Substitutions in a minibinder against a PepSY-like protein

The target is a putative beta-lactamase-inhibitor-like, PepSY-like protein from Bacteroidota, and the sequence used may be one domain of it. The site spans loops and neighbouring strand and helix residues, and mixes charged, polar and hydrophobic side chains.

Target sequence: MKKQILYIAALGLFTFSNAQDLYPNQVPSVILNEFNSRFPNASDVEWEMKGALYNVEFETGWDRDHEVWYDPEGKIVRQKDEITAKELPEAVSQTIKTKFKGYRIDDVERISDKGETVYKVEVNSLLKDDWDLVLNDKGELLSQTPD

Starting design, a minibinder of 91 residues: MKYKVVVIGFNYDEPDIINEPVEELEKEDEENVTTYDKDAPELTLDEIKKFAKKFFDADDVTFKKRKDGKLVAYKENDEGDYDFVIFEEVK

All structures and binding effects described here are computed, and none is measured by experiment. Target residues are labelled as such, and all other residues belong to the binder. Each round applies its substitutions to the best design so far and is compared with it.

Round 1 combines Val5Ile, in the first strand, with Leu43Met, in a loop. Val5 rests against target Leu126, while Leu43 only grazes target Leu127. Applied to the starting design, the pair is predicted to strongly disfavor binding. No reliable model of the complex results. A larger residue at position 5 may crowd target Leu126, but the two effects cannot be separated.

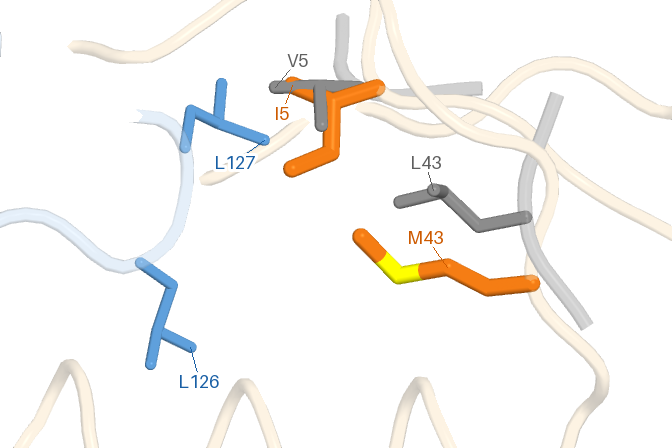
Val5Ile and Leu43Met near target Leu126 and Leu127, with old side chains in gray, new ones in orange and target residues in blue. These views use one predicted model apiece and draw its polar contacts as dashes; the text counts only contacts that most of the models share.

Round 2 makes Lys54Asn in the third helix. The lysine forms a salt bridge with target Asp130 and hydrogen bonds to the backbone of target Ser125 and Lys128. Put simply, the binder is expected to stick much less tightly. It can no longer be placed on the target with confidence. Asparagine is short and neutral, and probably cannot reach these partners or replace the charge pairing.

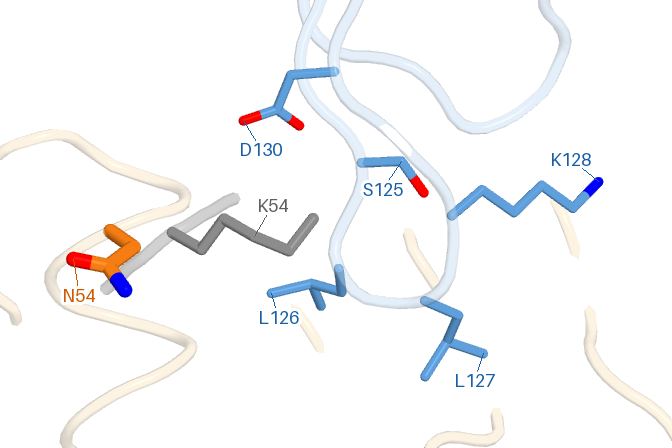
Lys54Asn with target Ser125, Lys128 and Asp130.

Round 3 makes Glu79Gln in a loop, where the glutamate hydrogen bonds to target Thr84 and lies against target Lys86. With this substitution, the binder is predicted to hold the target far less firmly. The binding mode becomes uncertain. Because glutamine keeps nearly the same shape, the result suggests that negative charge matters beside target Lys86.

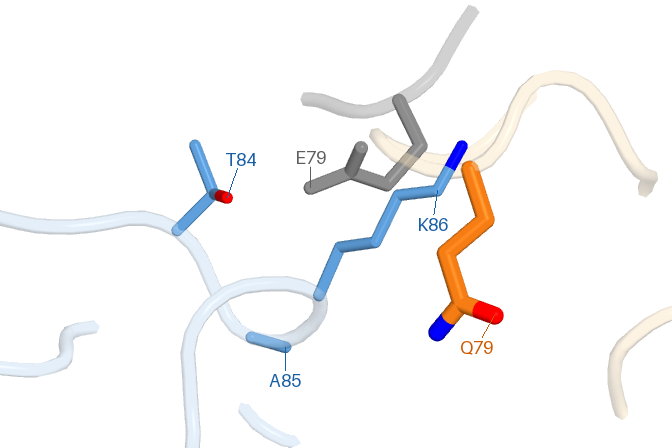
Glu79Gln with target Thr84, Ala85 and Lys86.

Round 4 pairs Phe55Leu with Glu79Phe. Phe55, in the third helix, lies across target Arg104, Asn124, Ser125 and Leu126, with a backbone hydrogen bond to target Asn124, while Glu79 meets target Thr84 and Lys86. Following these substitutions, computed binding is greatly reduced. No dependable complex emerges. The loss of a broad ring at one position, of an acid at the other, or of both could be responsible.

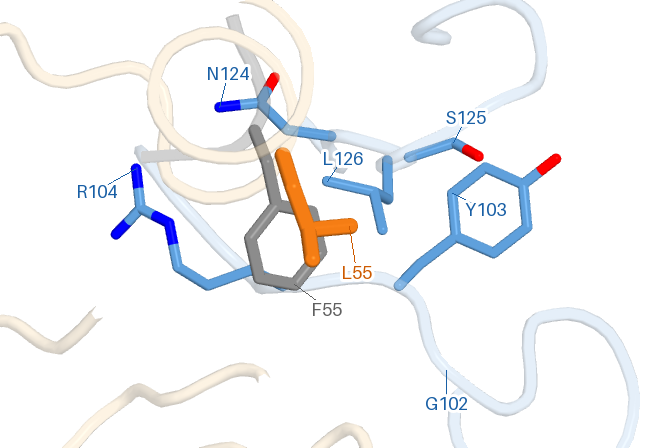
Phe55Leu laid onto the earlier design's pose, with target Arg104 and Asn124 to Leu126.

Round 5 makes Phe51Ile in the third helix, where the ring contacts target Leu126 and Leu127. Applied to the best design so far, it is predicted to favor binding, and it is carried forward. Ile51 retains the contact with target Leu126 alone. Elsewhere, Glu30 gains a backbone hydrogen bond to target Lys101 and Asp78 meets target Thr84, while Lys54 loses its bond to the backbone of target Lys128. The smaller hydrophobic side chain may let the binder settle differently across the site.

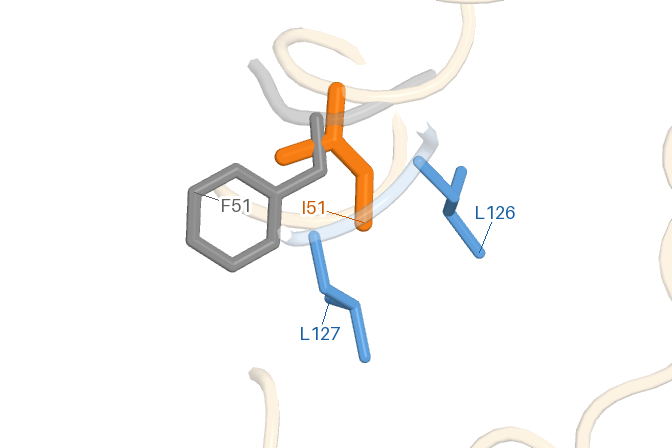
Phe51Ile with target Leu126 and Leu127.

Round 6 makes Lys54Tyr. In the current model, the lysine only brushes target Asn124 and Asp130. In short, the substitution is expected to make the binder stick far less tightly. Tyr54 lies against target Asp130 and hydrogen bonds to it, and Asp78 loses contact with target Thr84. A neutral hydrogen bond seems a poor replacement for positive charge near the aspartate, even when the lysine appears loosely engaged.

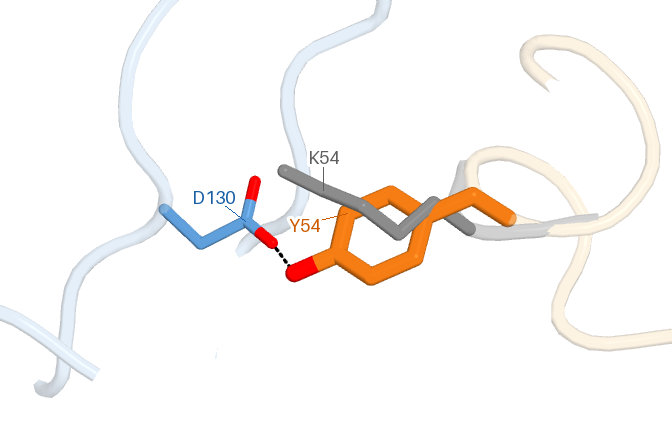
Lys54Tyr with target Asp130.

Round 7 makes Phe55Gly. The phenylalanine covers target Arg104 and Asn124 to Leu126, with backbone hydrogen bonds to the first two. With glycine, the modelled binder holds the target much less firmly. Its placement is no longer well defined. Removing the side chain probably empties a central part of the interface, and glycine may also destabilize the helix.

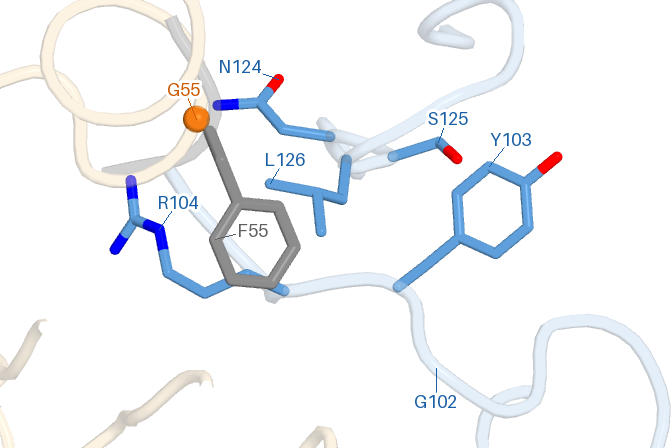
Phe55Gly laid onto the earlier design's pose, with target Arg104 and Asn124 to Leu126.

Round 8 makes Val85Ile in the fifth strand, where the valine touches target Leu126. Following this substitution, predicted binding is reduced. Ile85 keeps that contact, Glu31 gains a backbone hydrogen bond to target Lys101, and Asp78 parts from target Thr84. The added carbon may disturb an already snug fit around the target leucine.

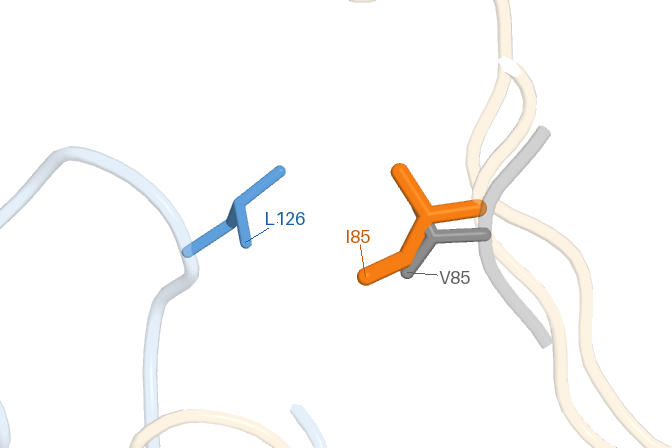
Val85Ile with target Leu126.

Round 9 makes Thr34Ser in the second strand. The threonine sits against target Gly102 and hydrogen bonds to its backbone. Applied to the best design so far, the substitution is computed to be about neutral for binding, and it is not retained. Serine keeps the hydrogen bond without the packing, so the hydroxyl may be the useful part. Target Arg104 also gains a salt bridge with Asp83 and loses a backbone hydrogen bond with Phe55, changes that may offset each other.

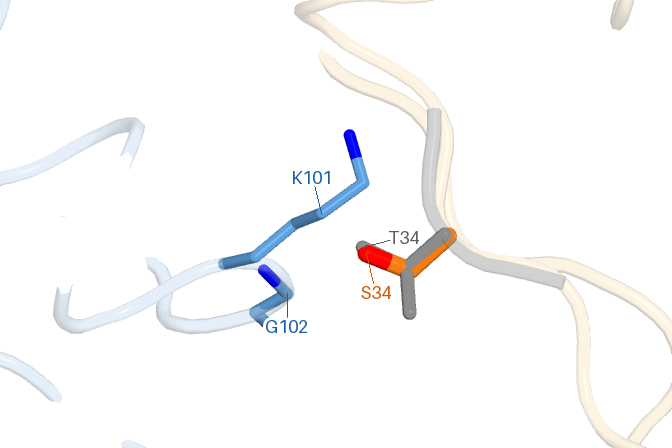
Thr34Ser with target Lys101 and Gly102.

Round 10 makes Phe56Tyr in the third helix, where the phenylalanine lies against target Arg104 and shares a backbone hydrogen bond with it. Put simply, the binder is predicted to stick less tightly. Tyr56 preserves both interactions, and only the contact between Asp78 and target Thr84 disappears. The local contacts do not explain the result, although the added hydroxyl may be poorly accommodated.

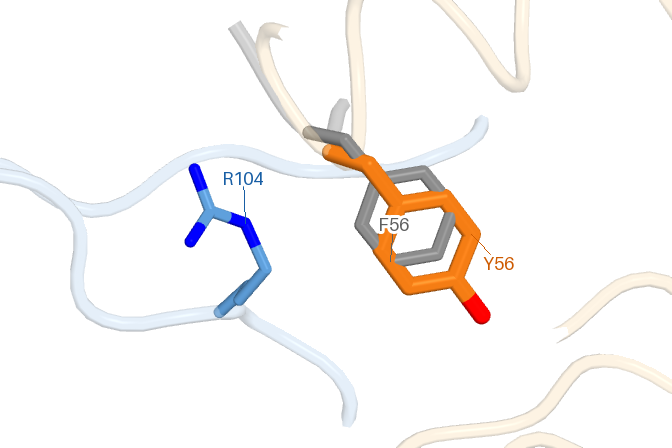
Phe56Tyr with target Arg104.

Round 11 combines Phe56Gln with Asp57Lys. Phe56 contacts target Arg104, and Asp57, in the following loop, touches the similarly charged target Asp106. With both substitutions, the binder is expected to hold the target far less firmly. No trustworthy arrangement of the two proteins is found. Reversing the charge could in principle relieve repulsion, but any such benefit may be masked by loss of the neighbouring ring.

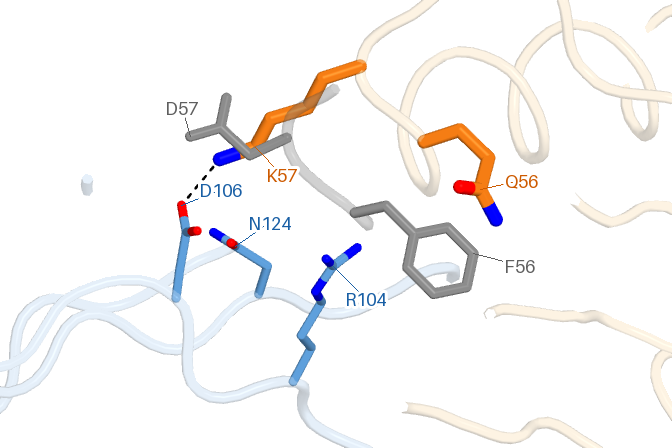
Phe56Gln and Asp57Lys with target Arg104, Asp106 and Asn124.

Round 12 pairs Ala52Glu with Lys54Arg, both in the third helix. Ala52 makes marginal contact with target Leu126, as Lys54 does with target Asn124 and Asp130. Following the pair, modelled binding is reduced. Arg54 nevertheless forms a salt bridge with target Asp130 and hydrogen bonds to the backbone of target Ser125 and Leu126. Glu52 only skims target Leu126, and Asp78 leaves target Thr84. The cost may come from an acid near a hydrophobic patch or from the bulk of arginine.

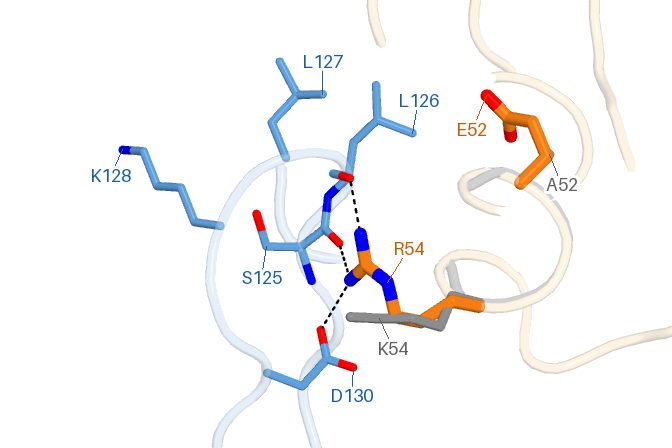
Ala52Glu and Lys54Arg with target Ser125, Leu126 and Asp130.

Round 13 combines Ile8Thr, in the first strand, with Glu79Asp. Ile8 rests on target Leu126, and Glu79 at this stage simply lies against target Lys86. Applied to the best design so far, the pair is predicted to favor binding, and both substitutions are carried forward. Thr8 scarcely reaches target Gly102 and Leu126. Asp79 contacts target Thr84 and Lys86, hydrogen bonding to the former and to the backbone of the latter. Lys54 regains its bond to the backbone of target Lys128, and target Arg104 exchanges its backbone hydrogen bond with Phe55 for a salt bridge with Asp83. The shorter acid plausibly fits more closely while keeping its charge, but neither substitution is tested alone.

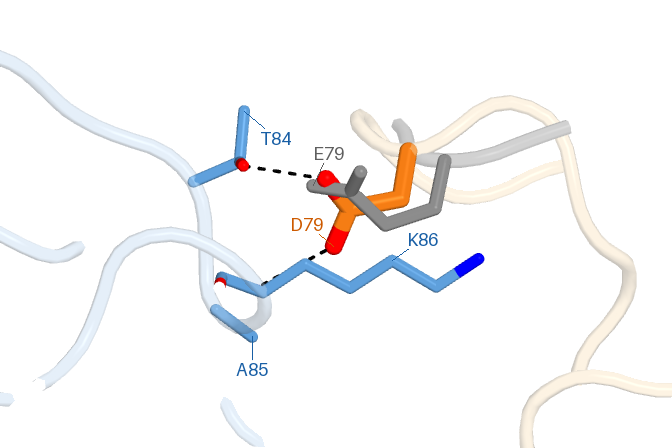
Glu79Asp with target Thr84, Ala85 and Lys86.

Round 14 makes Ala52Val at a position that now has no persistent contact with the target. In plain terms, the binder is expected to stick about as before, and alanine is kept. Valine likewise makes no lasting contact, which suggests that a small hydrophobic residue is tolerated here but adds little.

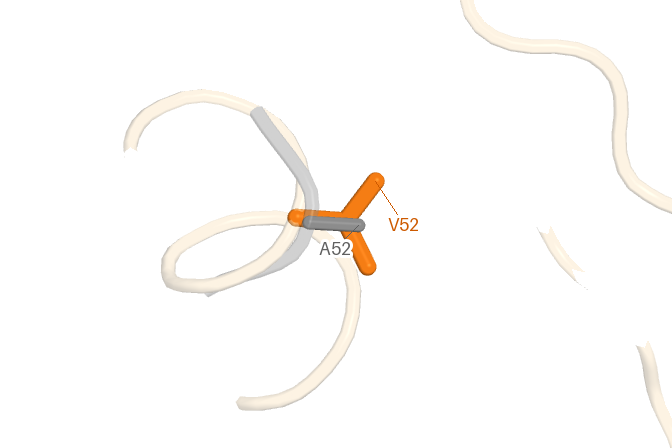
Ala52Val, with no target residue close enough to be drawn.

Round 15 pairs Val33Gln with Asp79Tyr. Val33, in the second strand, makes a backbone hydrogen bond to target Lys101, and Asp79 engages target Thr84 and Lys86. With these substitutions, the binder is predicted to hold the target much less firmly. Gln33 keeps the backbone bond, and Tyr79 keeps the contacts with target Lys86 but not those with target Thr84. Also lost are the salt bridge from Asp81 to target Lys86 and the packing of Thr34 against target Gly102. A bulky neutral residue may disrupt the acidic loop, although Gln33 could contribute.

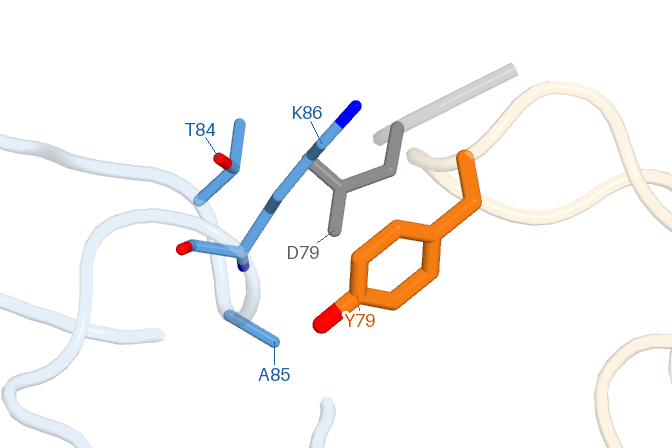
Asp79Tyr with target Thr84, Ala85 and Lys86.

Round 16 combines Phe10Tyr with Lys54Leu. Phe10, in the first strand, lies along target Gly102, Tyr103 and Arg104, while Lys54 bonds to target Ser125, Lys128 and Asp130. Following these substitutions, computed binding is sharply reduced. The complex is too uncertain for contacts to be assigned. Leucine can supply none of the lysine's polar side-chain interactions, which is a plausible cause, but the effect of Tyr10 is unresolved.

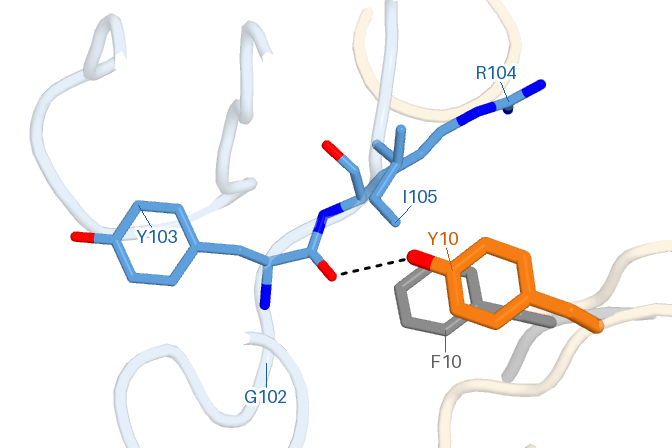
Phe10Tyr with target Gly102, Tyr103, Arg104 and Ile105.

Round 17 makes Phe56Gln alone, replacing the ring that lies against target Arg104. Applied to the best design so far, it is predicted to strongly disfavor binding. No well-defined binding mode remains. Glutamine probably cannot reproduce the ring's packing, so this substitution could account for the outcome of round 11 without any harm from Asp57Lys.

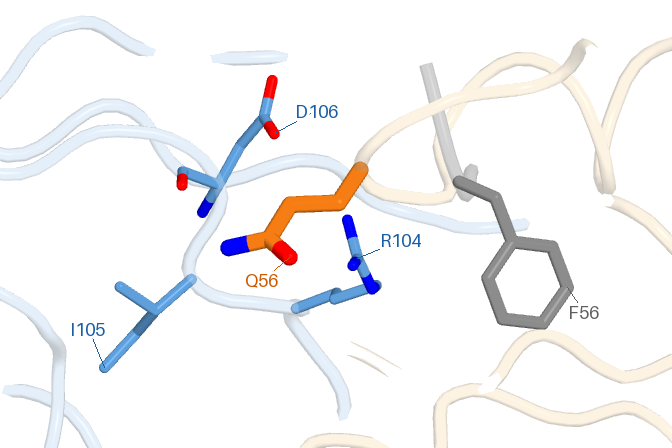
Phe56Gln laid onto the earlier design's pose, with target Arg104, Ile105 and Asp106.

The best design overall comes from round 13 and carries Ile8Thr, Phe51Ile and Glu79Asp. It is predicted to bind far better than the starting design, and its interface is modelled with confidence.

Final sequence: MKYKVVVTGFNYDEPDIINEPVEELEKEDEENVTTYDKDAPELTLDEIKKIAKKFFDADDVTFKKRKDGKLVAYKENDDGDYDFVIFEEVK

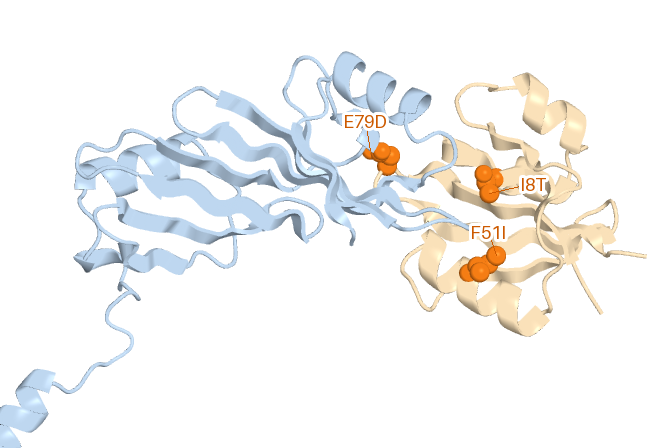
The final complex, with the target in pale blue, the binder in pale orange and side chains that differ from the start as orange spheres.

The predictions favor a binder that surrounds target Leu126 with compact hydrophobic side chains, here Val5, Ile51 and Val85, while Tyr36 and Pro41 cover target Leu127. Extra bulk is disfavored, as with phenylalanine at 51 or isoleucine at 85. Target Arg104 is met by the rings of Phe10, Phe55 and Phe56 and by a salt bridge from Asp83. The models favor keeping these phenylalanines, and in particular avoiding glycine at 55 and glutamine or tyrosine at 56. Along target Lys101 and Gly102, the interface uses backbone hydrogen bonds from Glu30 and Val33 and a hydroxyl at 34, which threonine or serine can provide.

On either side of this centre, the predictions favor complementary charges, with lysine at 54 facing target Asp130 and an acid at 79 facing target Thr84 and Lys86. The best design uses aspartate at 79, together with threonine at 8. Every variant with a neutral residue at 54 or 79 is predicted to bind far more weakly, so the models favor preserving both charges while making modest adjustments to side-chain size.